# Residue replacements in an antibody Fv against an Alteromonadaceae thiol-disulfide isomerase

Target, a thiol-disulfide isomerase from Alteromonadaceae (possibly a single domain): MKIAFFTGPQCCLCDDADELLRQSSVYEQLQITKHNIRDNTDHYHLYAVRIPVLKREDNGVELGWPFTLDELELFLK

Starting Fv: VH: QITLKESGPTLVKPTQTLTLTCTVSGFSLTSNVVHWIRQPPGKALEWLGVIVEIGRTLYNAAFMSRLTITKDNSKNQVVLTMNNMDPVDTATYYCARYNVGEEDGHYWGQGTLVTVSS VL: DIQMTQSPSSLSASVGDRVTITCKASQDIDVFLAWYQQKPGKAPKLLIYDATNRYTGVPDRFSGSGYGTDFTFTISSLQPEDIATYFCQQYYDLPYTFGQGTKLEIK

The site comprised target helical residues L13, R38, T41, Y44, H45, V49 and R50, strand residue G64, and loop residues I51, W65 and P66. The heavy chain mainly covered target V49, R50 and G64 to P66, while the light chain faced the stretch from R38 to H45.

Binder residues are labelled heavy or light and numbered sequentially along each chain. All structures and outcomes were computed predictions, and none was tested experimentally. Each candidate carried one replacement in the parent sequence, meaning the best design up to that point.

## Heavy-chain contacts with the target helices

Heavy V52→L altered a CDR-H2 valine that lay against target V49 and R50. Its predicted effect on binding was unfavorable, and the parent sequence was kept. Leucine reached the same partners, but contacts lapsed between heavy V50 and target V49, heavy R56 and target L13, and light F32 and target R38. The longer side chain may have shifted the surrounding fit.

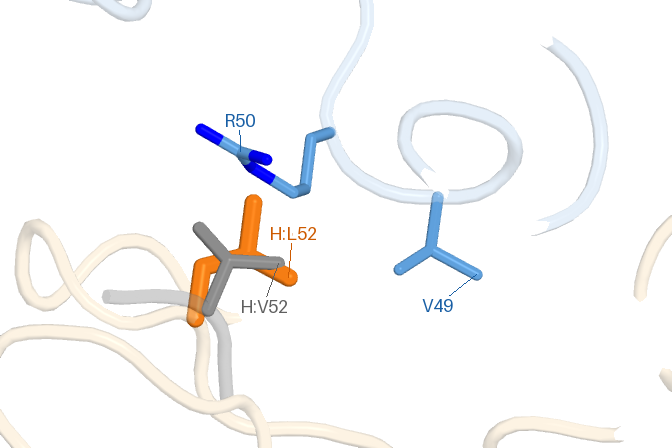
Heavy V52→L beside target V49 and R50, with the old side chain in gray, the new one in orange and target residues in blue. Each close-up shows one of several predicted models, with close polar atoms joined by dashes; the description keeps to bonds found in a majority of the models.

Heavy V33→Y replaced a CDR-H1 valine that also touched target V49 and R50. It left the Fv a much weaker predicted binder and was set aside. Tyrosine retained target V49 and hydrogen-bonded to the H45 backbone, but lost R50. Heavy V52 also lost target R50, and heavy R56 its hydrogen bond to target W65, suggesting that the ring displaced its neighbors.

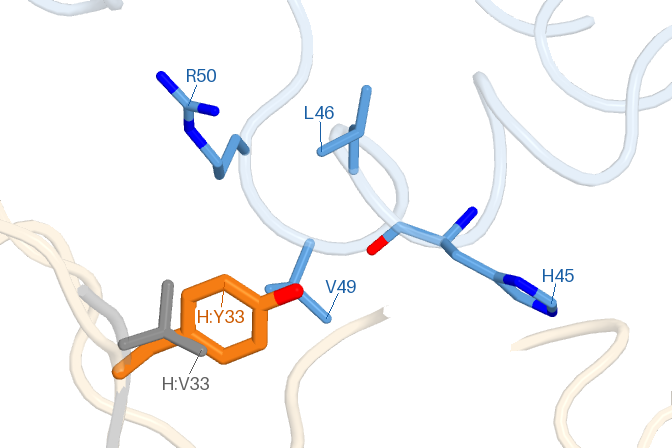
Heavy V33→Y with target H45, L46, V49 and R50.

Heavy V50→I added one carbon to a CDR-H2 side chain resting on target V49. With this replacement, the modelled binder held the target far less firmly, so valine stayed. Isoleucine still met target V49, but light F32, Y49 and D50 lost their packing against target R38, H45 and T41, respectively. Extra bulk here may have changed how the whole Fv was seated.

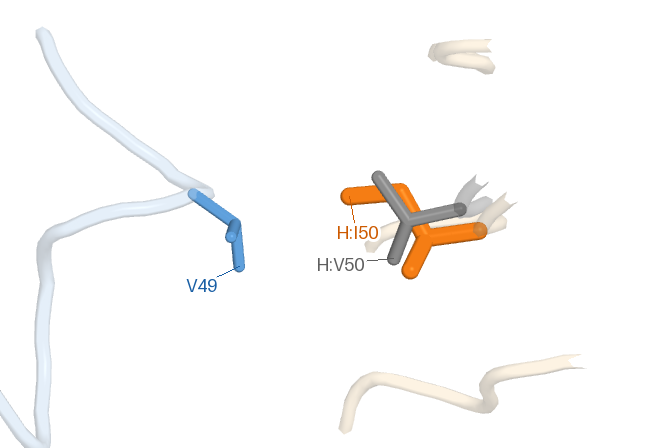
Heavy V50→I with target V49.

Heavy G101→L introduced a side chain in CDR-H3, where glycine had only grazed target H45. The expected effect on affinity was beneficial, and this candidate became the parent sequence. Leucine lay against target D42, H45 and L46. Light D50 and Y91 gained packing against target H45, while light Y49 lost it. The benefit could have come from the added contact or from restraining the loop by removing a flexible glycine.

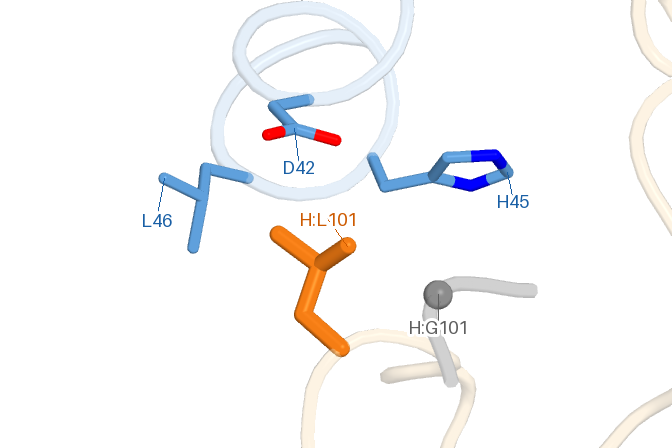
Heavy G101→L with target D42, H45 and L46.

Heavy V50→W put a large aromatic group in place of the valine touching target V49. The complex was predicted to bind far less tightly than that of the parent sequence, and the candidate was dropped. The variant could not be positioned reliably, so its contacts offered no explanation, although crowding was plausible.

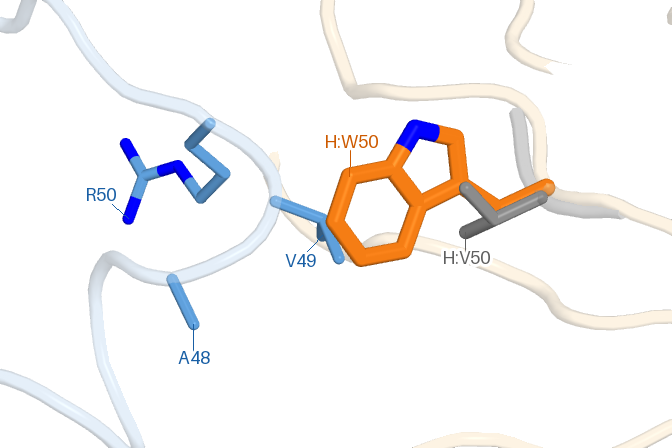
Heavy V50→W, overlaid on the pose of the parent sequence, with target A48, V49 and R50.

## CDR-L3 beside target R38

Light Y92→D replaced a tyrosine that packed against and hydrogen-bonded to target R38, and whose backbone bonded to target R38 and Y44. The replacement improved predicted affinity and was carried forward. Aspartate formed a salt bridge with target R38 and kept the backbone bond to Y44. Pairing opposite charges apparently outweighed the losses, which included packing of heavy I54 against target G64 and light F32 against target T41.

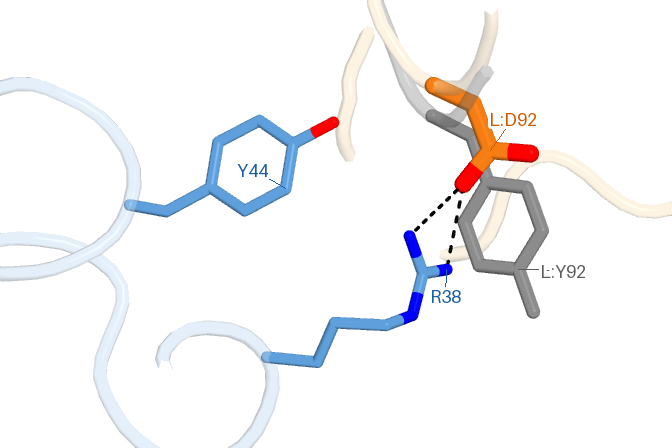
Light Y92→D with target R38 and Y44.

## CDR-H2 beside target W65

Heavy R56→I removed an arginine that lay against target L13 and P66 and hydrogen-bonded to the backbone of target R50, I51 and W65. The computed effect on binding was strongly unfavorable, and arginine was retained. Isoleucine touched only target P66, although heavy I54 regained target G64. The likely cost was the hydrogen-bond network, which a short, nonpolar side chain could not supply.

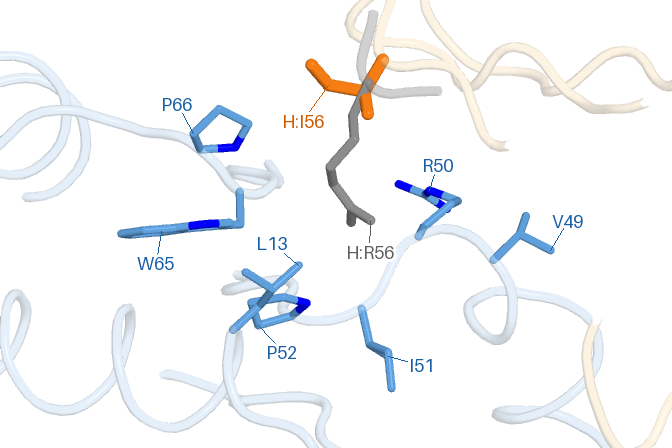
Heavy R56→I with target L13, V49, R50, I51, P52, W65 and P66.

Heavy I54→T changed a residue that by then only brushed target G64, W65 and P66. It made the Fv a stronger predicted binder and entered the parent sequence. Threonine settled against target G64 and W65 and hydrogen-bonded to the W65 backbone, while heavy R56 gained packing against that tryptophan. A compact side chain bearing both a hydroxyl and a methyl group probably suited this exposed stretch of main chain.

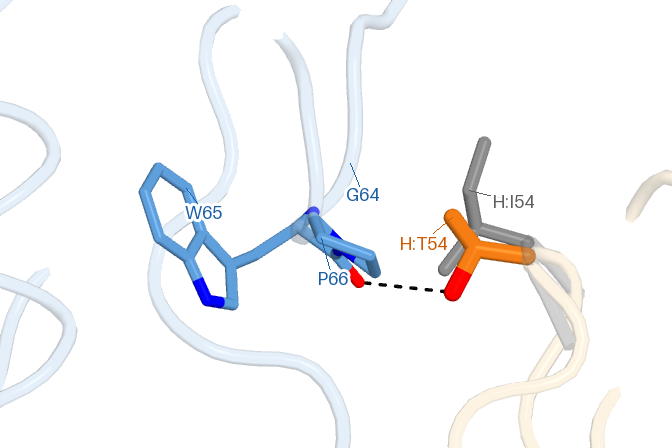
Heavy I54→T with target G64, W65 and P66.

## Both chains along target R38 to V49

Light Y91→I exchanged a CDR-L3 tyrosine that contacted target Y44 and H45 and bonded to Y44 through its own backbone. In the model, the binder held the target about as firmly, and the parent sequence stood. Isoleucine kept both interactions with target Y44 but lost H45, and heavy R56 lost its packing against target W65. The aromatic ring thus appeared dispensable.

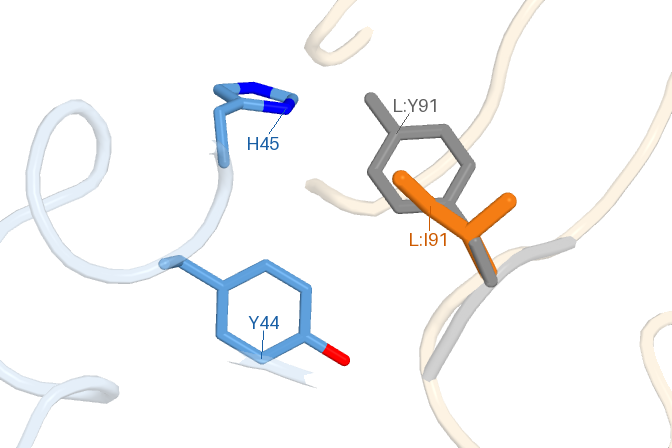
Light Y91→I with target Y44 and H45.

Light D30→T removed a CDR-L1 charge in marginal contact with target R38. No appreciable effect on affinity was expected, and the replacement was not adopted. Threonine made no persistent target contact. The backbone of light D92 gained a hydrogen bond to target R38, while packing between heavy R56 and target W65 lapsed. Light position 30 was probably too peripheral to matter much.

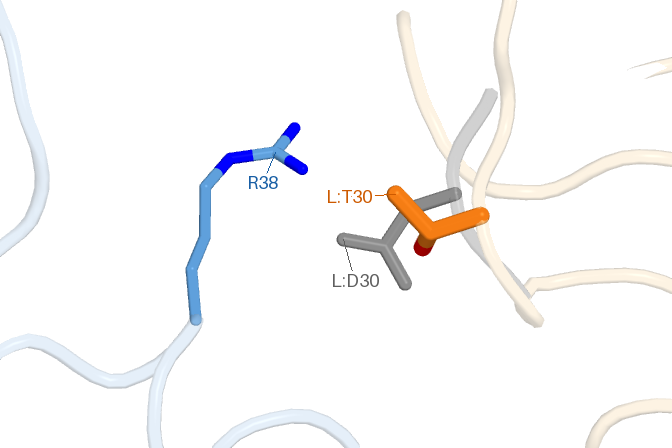
Light D30→T with target R38.

Heavy V50→F placed a phenyl ring where valine met target V49. The modelled complex bound far less tightly than that of the parent sequence, which was kept. Phenylalanine touched target V49, but heavy V52 and L58 no longer did. Together with the isoleucine and tryptophan candidates, this suggested little room for anything larger than valine.

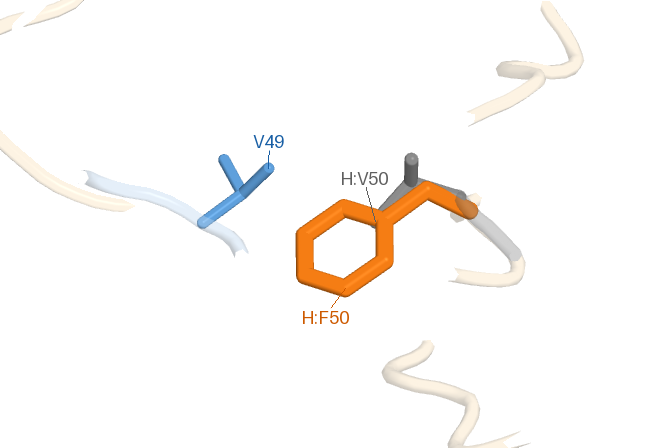
Heavy V50→F with target V49.

Light Y96→F removed the hydroxyl from a CDR-L3 residue that scarcely reached target V49. It left predicted affinity essentially as it was and was not carried forward. Phenylalanine made the same glancing contact, implying that the hydroxyl contributed little.

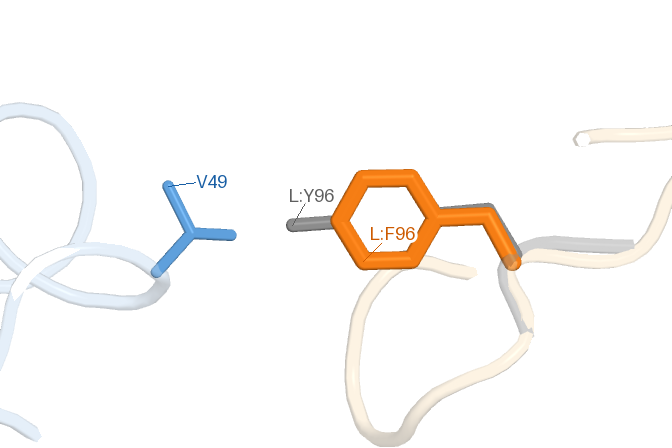
Light Y96→F with target V49.

Heavy Y98→I replaced a CDR-H3 tyrosine at the fringe of target H45. The predicted effect on binding was roughly neutral, and tyrosine stayed. Isoleucine had no stable target contact, and heavy R56 lost its packing against target W65. Neither that packing nor the ring's faint contact seemed important.

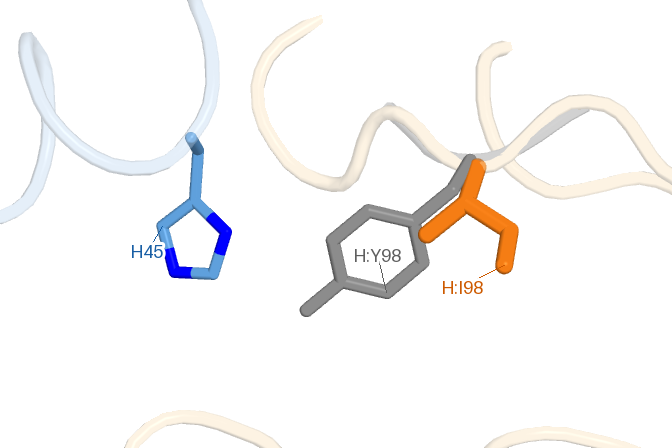
Heavy Y98→I with target H45.

## The CDR-H2 and CDR-H3 loops

Heavy T54→S removed the methyl group from the threonine that lay against target G64 and W65 and bonded to the W65 backbone. It left a weaker predicted binder, so threonine was retained. Serine preserved the hydrogen bond but lost the packing, suggesting that the methyl group contributed to threonine's advantage.

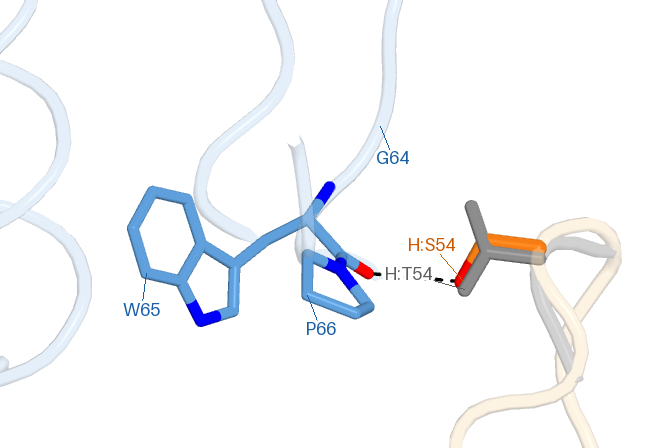
Heavy T54→S with target G64, W65 and P66.

Heavy L101→T shortened the side chain spanning target D42, H45 and L46. The binder was predicted to hold the target about as firmly, and leucine remained in the parent sequence. Threonine made no lasting target contact, so packing did not explain the result. The earlier gain here may have owed more to removing glycine than to leucine's contacts.

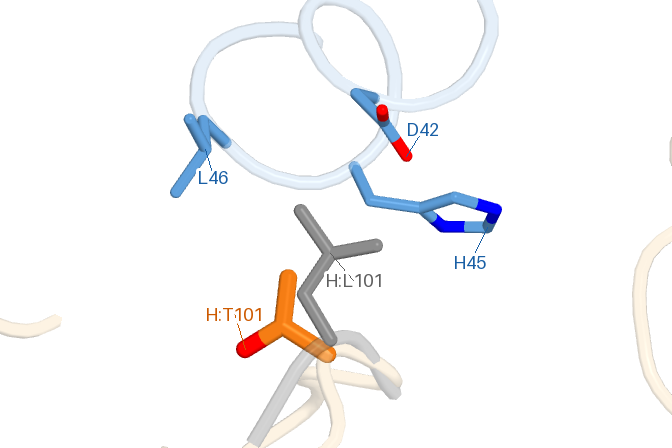
Heavy L101→T with target D42, H45 and L46.

Heavy L101→K introduced a positive charge where leucine touched target D42, H45 and L46. Little effect on affinity was expected, and the parent sequence was unchanged. Lysine lay against target D42 and H45 and formed a salt bridge with D42, but lost L46; heavy R56 also lost its packing against target W65. The similar performance of three dissimilar side chains was consistent with a role in loop conformation.

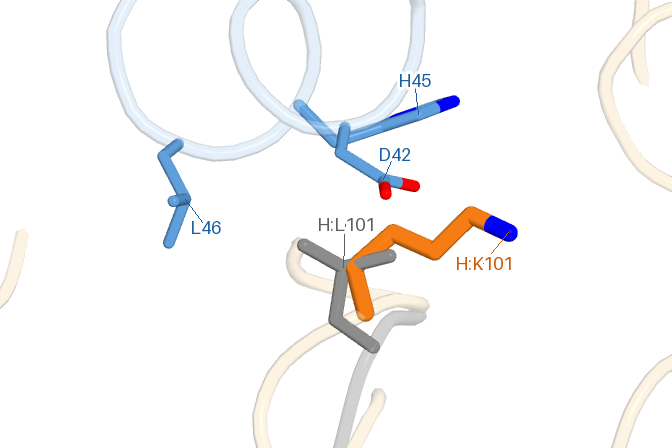
Heavy L101→K with target D42, H45 and L46.

## The complete interface

The best design combined heavy G101→L, light Y92→D and heavy I54→T. It was predicted to bind far better than the starting Fv, and its interface was modelled with confidence.

Final Fv: VH: QITLKESGPTLVKPTQTLTLTCTVSGFSLTSNVVHWIRQPPGKALEWLGVIVETGRTLYNAAFMSRLTITKDNSKNQVVLTMNNMDPVDTATYYCARYNVLEEDGHYWGQGTLVTVSS VL: DIQMTQSPSSLSASVGDRVTITCKASQDIDVFLAWYQQKPGKAPKLLIYDATNRYTGVPDRFSGSGYGTDFTFTISSLQPEDIATYFCQQYDDLPYTFGQGTKLEIK

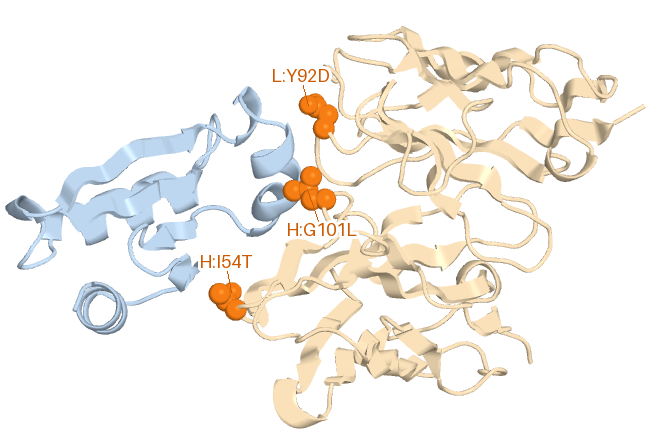
The final complex, with the target in pale blue, the binder in pale orange and side chains that differ from the starting Fv as orange spheres.

The predictions favored compact hydrophobic residues around target V49 and R50, with valine at heavy 33, 50 and 52. Near target W65, they favored side chains that hydrogen-bonded to the backbone while also packing closely: arginine at heavy 56 and threonine at heavy 54. Aspartate was preferred to tyrosine at light 92, opposite target R38. At heavy 101, leucine was preferred to glycine, and threonine or lysine served about as well as leucine. Light 30, 91 and 96 and heavy 98 each tolerated the one replacement tried. The changes to avoid, according to the models, were enlarging the valines around target V49, giving up the hydrogen bonds of heavy R56, and trimming heavy T54 to serine.